Engineer: The target is an Actinomycetes peptidase S24-like protein: MMKVIAERLAAGETVSFRPTGSSMVPLIRSRQLVTVAPCDPAAVEVGDIVLARVAGAVYLHLVSAVDHARGRVRISNNRGRVNGWTNHARVYGICVAVDGNPRPRTAGKAL

The starting antibody Fv, numbered sequentially along its heavy (HC) and light (LC) chains, is: VH: EVQLVQSGAEVKKPGESLKISCKGSGYTFTSYPLGWVRQMPGKGLEWMGIIYPRISYTRYSPSFQGQVTISADKSITTAYLQWSSLKASDTAMYYCARDHPPEGLLYWGQGTLVTVSS VL: DIVMTQTPLSSPVTLGQPASISCRSSQSLVSDDGDNLLSWLQQRPGQPPRLLIYDASKRASGVPDRFSGSGAGTDFTLKISRVEAEDVGVYYCMQILEQPRTFGGGTKVEIK

Modelled complex:
Amino acid sequence: MMKVIAERLAAGETVSFRPTGSSMVPLIRSRQLVTVAPCDPAAVEVGDIVLARVAGAVYLHLVSAVDHARGRVRISNNRGRVNGWTNHARVYGICVAVDGNPRPRTAGKAL
Amino acid sequence: EVQLVQSGAEVKKPGESLKISCKGSGYTFTSYPLGWVRQMPGKGLEWMGIIYPRISYTRYSPSFQGQVTISADKSITTAYLQWSSLKASDTAMYYCARDHPPEGLLYWGQGTLVTVSS
Amino acid sequence: DIVMTQTPLSSPVTLGQPASISCRSSQSLVSDDGDNLLSWLQQRPGQPPRLLIYDASKRASGVPDRFSGSGAGTDFTLKISRVEAEDVGVYYCMQILEQPRTFGGGTKVEIK
Repeated sequence: MMKVIAERLAAGETVSFRPTGSSMVPLIRSRQLVTVAPCDPAAVEVGDIVLARVAGAVYLHLVSAVDHARGRVRISNNRGRVNGWTNHARVYGICVAVDGNPRPRTAGKAL
Repeated sequence: EVQLVQSGAEVKKPGESLKISCKGSGYTFTSYPLGWVRQMPGKGLEWMGIIYPRISYTRYSPSFQGQVTISADKSITTAYLQWSSLKASDTAMYYCARDHPPEGLLYWGQGTLVTVSS
Repeated sequence: DIVMTQTPLSSPVTLGQPASISCRSSQSLVSDDGDNLLSWLQQRPGQPPRLLIYDASKRASGVPDRFSGSGAGTDFTLKISRVEAEDVGVYYCMQILEQPRTFGGGTKVEIK
């Protein structure tokens, strides 16, 4: 499911879908409607939720660190477990809304 | 340059409240999470929790959940650690620390010594 | 919580001789991208902690090359190739794979 959403974002499409699981609670609860837009990866900040690939897997997870000098971001789930670093080319989109409620300071980051 | 400056040492009695501070300067405060670390006298380091100031989000170590409050005031680039009712066992040195990707906790405050005694 | 076990508790060394500190984690510290998320900190007497090593083996900015980290998975080592007087203090390992972050119990390095 996440890989198909990543392909649609790469084509410039904003995507809404209902992810499952508890790894992002309370930021995203299971089956809430999330809206993810294509983004400028260089504008991504700590605290954003992104769709990104780490080591072959695609996650909708929290940005826990940004390394501007090396052009990469680190993502983790909201239980605090780190997935790893990924480069800007593997950041596919930014979560702009959950159940229709806009996420803070994301509007200027969407393309 | 990045600096974390903590509030001064405190001497308190059990049952009193306390709020200590960590002021960040030389960087965009909302761009980095900030953690709190406890060191009891003669003991090692303990992770207390972390705050993400941009989204006002905190995460506590389980042993500190409900025991302290971590907060921040973005307008004055300051994080806080707060007790509603101190115990003698809260006597410790408290550090704030900021992440510096990719390295980690490169920046530390000077520490705030809290002494709680009858 | 990930438990971090550090040995030895105390490491008295002769000035100019090597020191070696061991850290073992209760579970693998490897993230999904293959990094070993283990840091080493130094705390000199009366000072806040200082980051020495991240990702098990990478030196933080300004750390002398006599400090080296090695290991993977659950077993890690900090080495000081030639101990200097300024290296006196307590050394901690810390895992950053998951919250809560957890520390080893510390190793006191002192000159004998």

Analyst: All structures and binding effects here are computed, not measured.

Engineer: HC Y57 hydrogen-bonds to target N78, and LC Q99 makes a backbone bond with target G80. How does HC Y57N + LC Q99F change binding?

Analyst: It greatly boosts predicted binding and becomes the reference, which subsequent mutations build on and are compared with. HC N57 keeps its bond and touches target L27. LC F99 lies against target R79 and G80, its backbone now bonding to R79. Both the compact amide and the broad ring may fit these loops better.

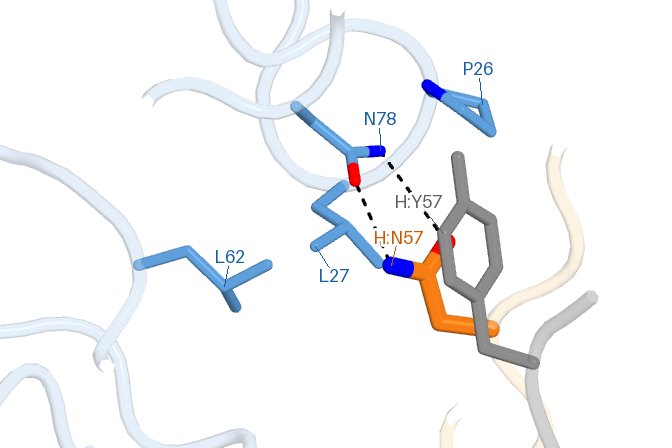
HC Y57N near target L27 and N78, with the old side chain gray, the new orange and target residues blue. Here and below, any dashes link polar atoms that lie close in one sampled model; a bond that most other predictions lack is treated as absent in the text.

Engineer: LC D32 hydrogen-bonds to target Y59 and N83, while LC F99 covers target R79 and G80. Does LC D32M + LC F99Y help or hurt?

Analyst: Neither, as modelled, so the reference stands. Methionine loses the side-chain bonds but keeps a backbone bond to target N83, which may suffice. Tyrosine reproduces phenylalanine's contacts.

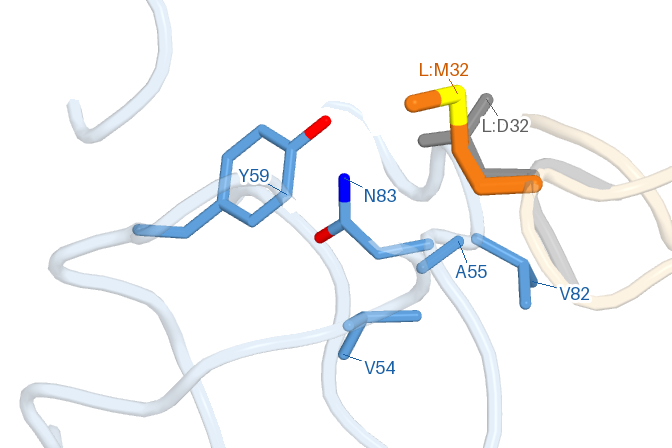
LC D32M near target Y59 and N83.

Engineer: HC N57 meets target L27 and N78, and LC L37 touches target V82. Does HC N57F + LC L37W favour or disfavour binding?

Analyst: It strongly disfavours predicted binding. Phenylalanine adds target P26 but cannot hydrogen-bond to N78, while tryptophan adds target R74 and W85. HC R59 and LC F99 also lose hydrogen bonds, suggesting the bulk disturbs the fit.

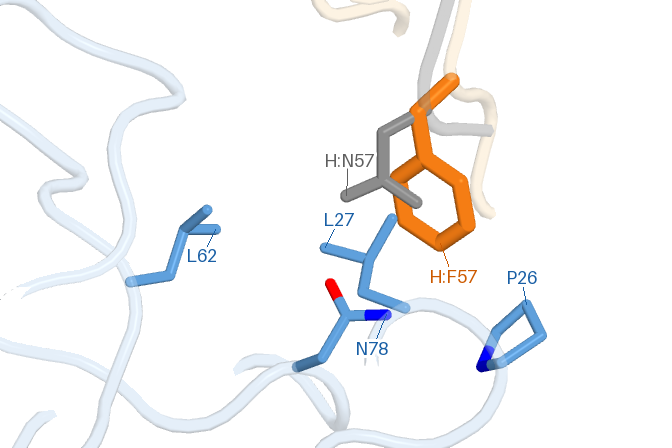
HC N57F near target P26, L27 and N78.

Engineer: LC D35 grazes target W85, and LC E98 forms a salt bridge with target R81. Is binding lost with LC D35Y + LC E98Q?

Analyst: No, it's predicted to be preserved, and the reference stays. Tyrosine rests on target W85, and glutamine still touches R81. The salt bridge may be dispensable, or the new packing may offset its loss.

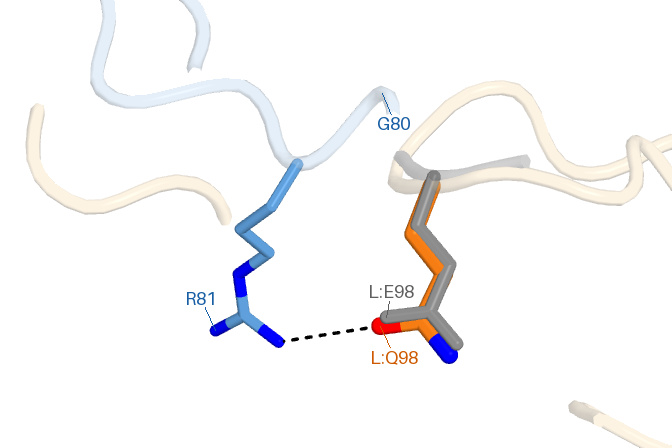
LC E98Q near target G80 and R81.

Engineer: HC P33 touches target V46, and LC S31 skims target V82 and N83. Tighter or looser binding after HC P33I + LC S31T?

Analyst: Tighter, by prediction, making this the reference. Isoleucine reaches the target strand at S64, and HC Y52 gains target G47. Threonine remains peripheral, while LC D32 and LC D33 lose some bonding to target N83. Better heavy-chain packing may explain the gain, though neither mutation is isolated.

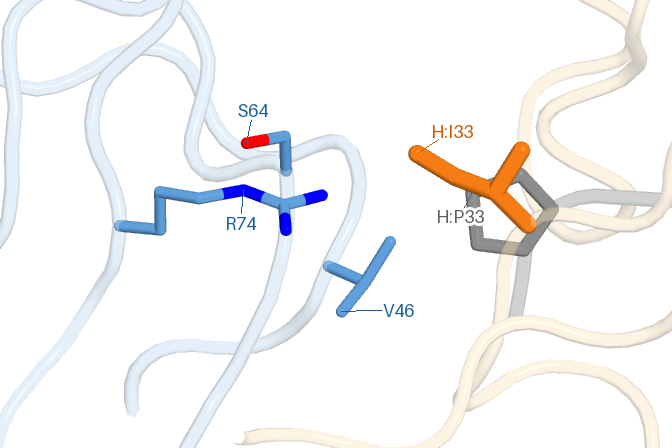
HC P33I near target V46 and S64.

Engineer: HC S31 brushes target V46. HC R54 forms salt bridges with target E45 and D48 and bonds to the backbones of V46 and P104. Is HC S31V + HC R54A favourable or unfavourable?

Analyst: Very unfavourable in the prediction, with no reliable bound arrangement. Alanine cannot replace arginine's polar contacts, but that cause remains conjecture.

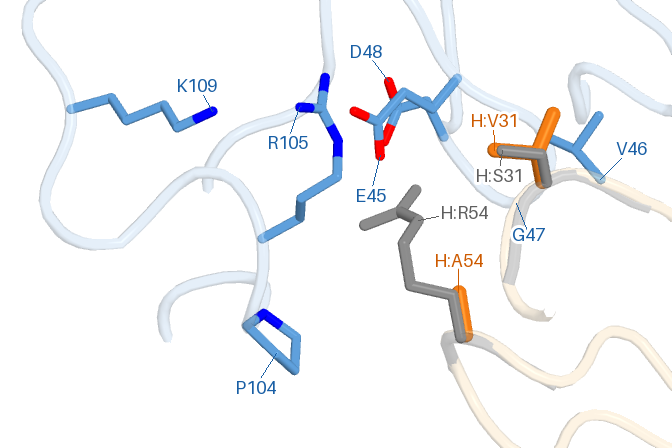
HC S31V + HC R54A near target E45, V46 and D48.

Engineer: LC D32 bonds to target Y59 and N83, and LC L97 contacts target R81 and V82. What does LC D32H + LC L97Y do to binding?

Analyst: It sharply erodes modelled binding. Tyrosine keeps leucine's contacts, but histidine trades aspartate's bonds for contact with target A55. HC D99 also loses its salt bridge to target R74, so the disruption may spread across chains.

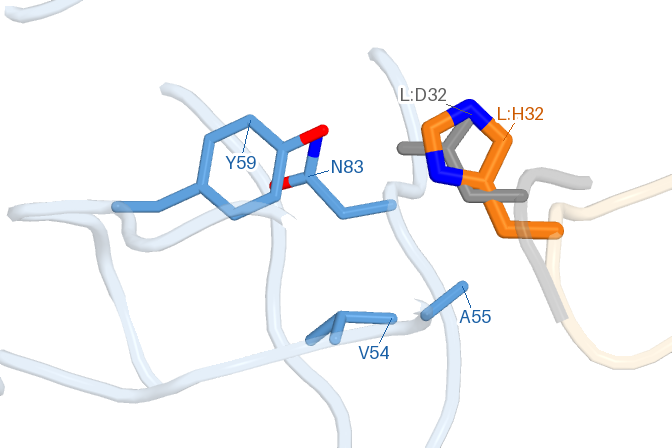
LC D32H near target A55, Y59 and N83.

Engineer: HC Y52 nestles against target V46, G47, L62 and S64, while HC R54 pairs with target E45 and D48. Does HC Y52I + HC R54W help or hurt?

Analyst: It hurts predicted binding badly, and the antibody cannot be placed with confidence. Removing a well-packed ring and its neighbouring charge together probably costs too much.

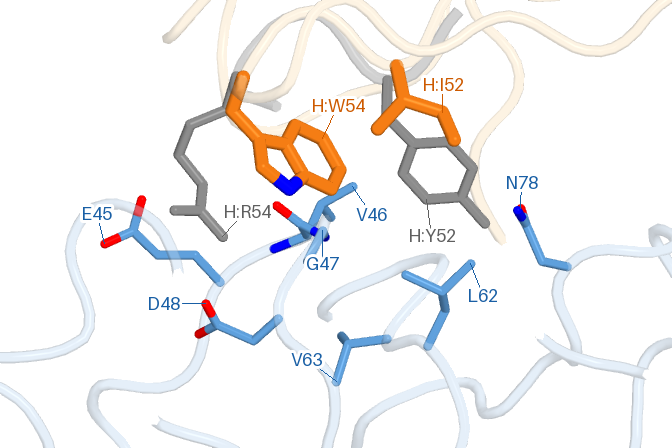
HC Y52I + HC R54W laid onto the reference pose, near target E45, V46, D48 and L62.

Engineer: HC R54 has those acidic partners but sits near target K109, and LC R101 lies near target R74, also positive. Does HC R54N + LC R101Y favour or disfavour binding?

Analyst: It does neither in the model, so the reference holds. Asparagine only grazes target V46, and tyrosine finds no lasting contact. Relief from charge repulsion may balance the lost salt bridges.

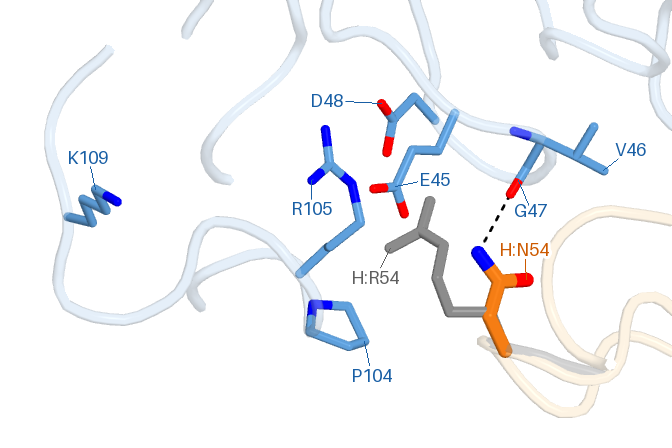
HC R54N near target E45, D48 and K109.

Engineer: HC N57 contacts target L27 and N78, and LC T31 skims target V82 through G84. Is binding lost with HC N57Y + LC T31N?

Analyst: Yes, predicted binding declines steeply. Tyrosine keeps the target N78 bond and LC N31 bonds to target N83, yet HC Y52, HC R54 and HC R59 all lose contacts. The ring may unsettle its own loop.

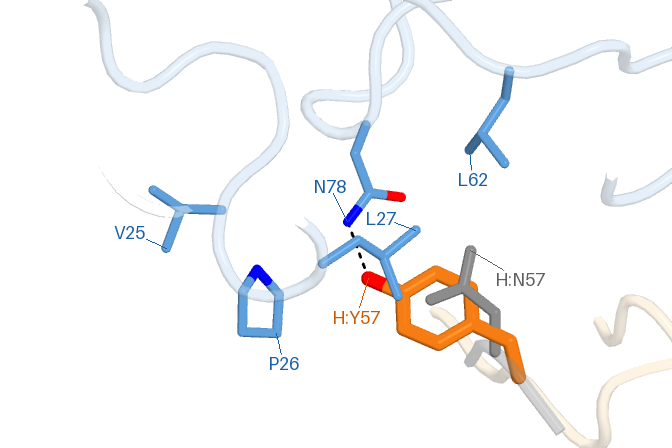
HC N57Y near target V25, L27 and N78.

Engineer: HC Y52 spans target V46, G47, L62 and S64, and LC D32 bonds to target Y59 and N83. Tighter or looser after HC Y52M + LC D32T?

Analyst: Looser, as computed. Threonine retains those bonds and adds target V54, but methionine loses V46 and G47. A flexible chain probably covers this patch less well than a flat ring.

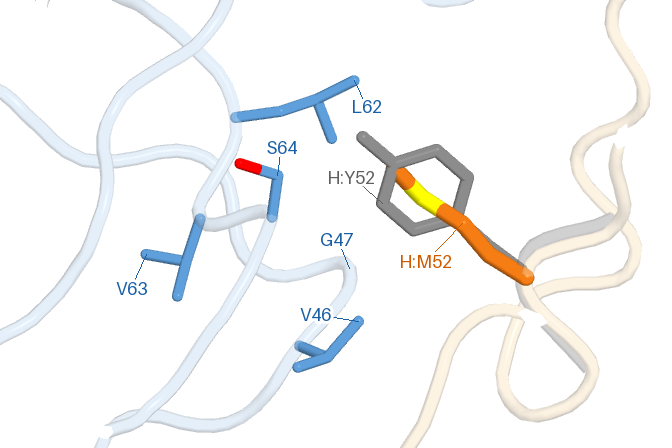
HC Y52M near target V46, G47, L62 and S64.

Engineer: HC R54 pairs with target E45 and D48. LC D33 touches target V54 and G84 and bonds to W85's backbone. Is HC R54N + LC D33E favourable or unfavourable?

Analyst: Unfavourable, by prediction. The salt bridges vanish, the longer glutamate bonds to target A55 instead, and LC D32 loses its backbone bond to target N83. Unlike the earlier HC R54N trial, this one may lack compensation.

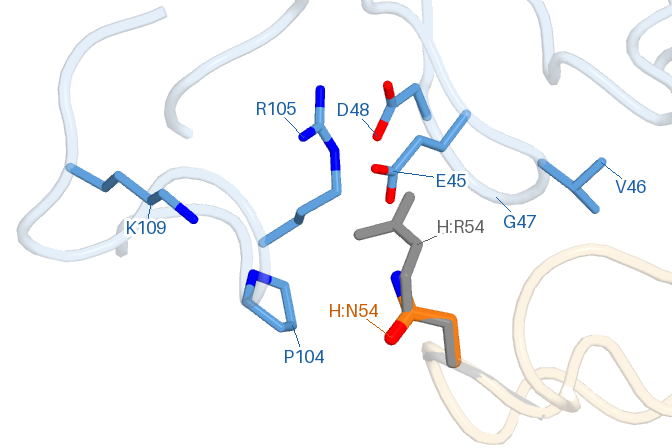
HC R54N near target E45, V46, D48 and R105.

Engineer: With HC N57 against target L27 and N78, and LC T31 brushing target V82 through G84, how does HC N57Y + LC T31S change binding?

Analyst: It greatly erodes predicted binding. Serine stays peripheral and tyrosine keeps the target N78 bond, but HC Y52 loses target L62 and S64, again suggesting crowding.

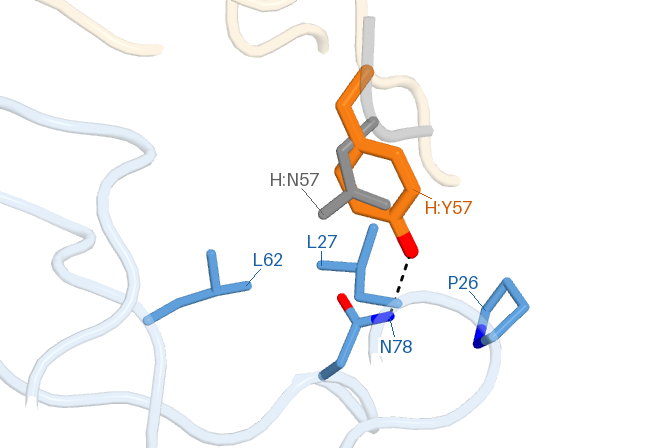
HC N57Y near target L27, L62 and N78.

Engineer: HC N57 bonds to target N78, and LC E98 pairs with target R81. Does HC N57Y + LC E98Q help or hurt?

Analyst: It hurts severely in the model. Tyrosine adds target P26 and glutamine gives up the salt bridge, while HC Y52, HC R59 and LC F99 each shed a contact. LC E98Q appears in a neutral trial, so tyrosine is the likelier cause.

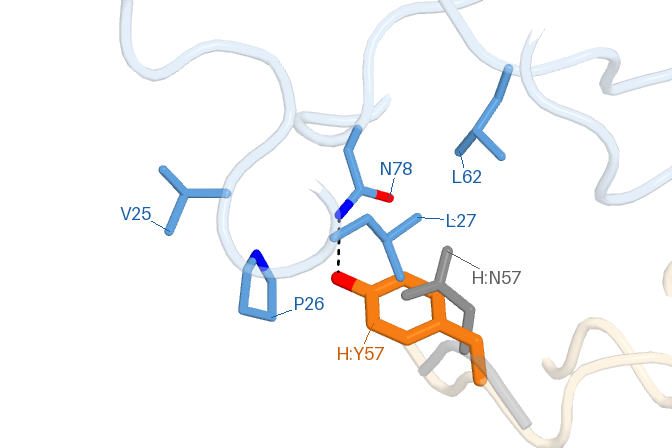
HC N57Y near target P26, L27 and N78.

Engineer: Starting from those same contacts with target N78 and R81, does HC N57Y + LC E98Y favour or disfavour binding?

Analyst: It heavily disfavours computed binding. No trustworthy complex emerges, so contacts cannot explain it, though it agrees with the other HC N57Y trials.

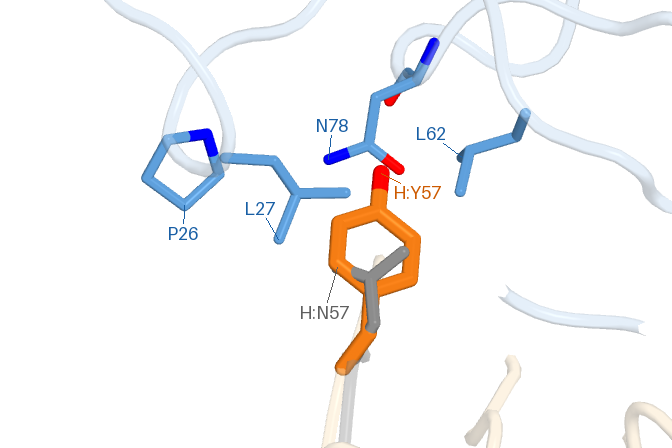
HC N57Y laid onto the reference pose, near target L27 and N78.

Engineer: HC D99 forms a salt bridge with target R74, and LC F99 rests on target R79 and G80. Is binding lost with HC D99W + LC F99E?

Analyst: Yes, predicted binding falls sharply. Neither new residue holds a contact, and the antibody shifts, losing target S64. Both original side chains may help position it.

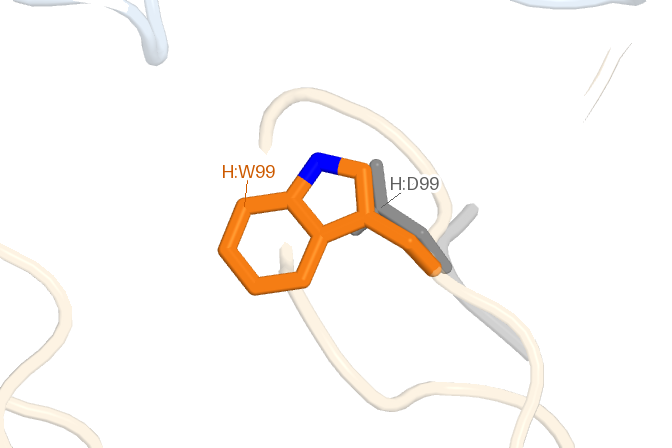
HC D99W, with the old binder laid onto the new pose and no target residue close enough to draw.

Engineer: Which design is best overall?

Analyst: HC P33I + HC Y57N + LC S31T + LC Q99F, predicted to bind far better than the start, with a confidently modelled interface: VH: EVQLVQSGAEVKKPGESLKISCKGSGYTFTSYILGWVRQMPGKGLEWMGIIYPRISNTRYSPSFQGQVTISADKSITTAYLQWSSLKASDTAMYYCARDHPPEGLLYWGQGTLVTVSS VL: DIVMTQTPLSSPVTLGQPASISCRSSQSLVTDDGDNLLSWLQQRPGQPPRLLIYDASKRASGVPDRFSGSGAGTDFTLKISRVEAEDVGVYYCMQILEFPRTFGGGTKVEIK

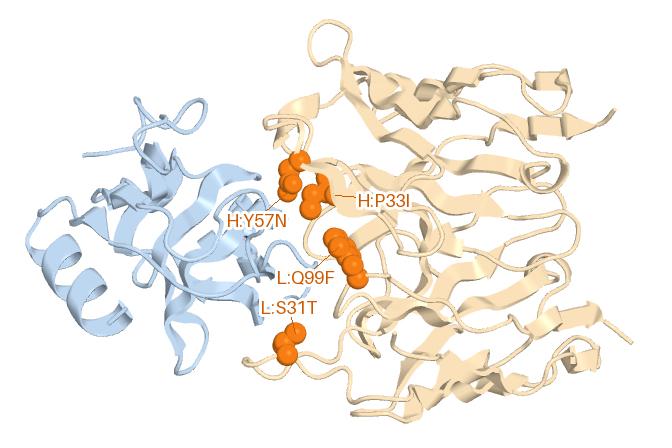
The final complex, target pale blue and binder pale orange, with changed side chains as orange spheres.

Engineer: What does this target want from a binder?

Analyst: The predictions favour a compact hydrogen-bonding asparagine at HC 57 beside target N78, tyrosine at HC 52 over target V46 and L62, and an aromatic ring at LC 99 against target R79 and G80. They also support isoleucine at HC 33, aspartate at HC 99 facing target R74, and aspartate at LC 33 beside target W85. Arginine at HC 54 suits target E45 and D48, although asparagine is tolerated alongside LC R101Y.

Because mutations come in pairs, these assignments are inferences. The clearest thing to avoid is an aromatic ring at HC 57, which keeps local packing but appears to cost its neighbours theirs.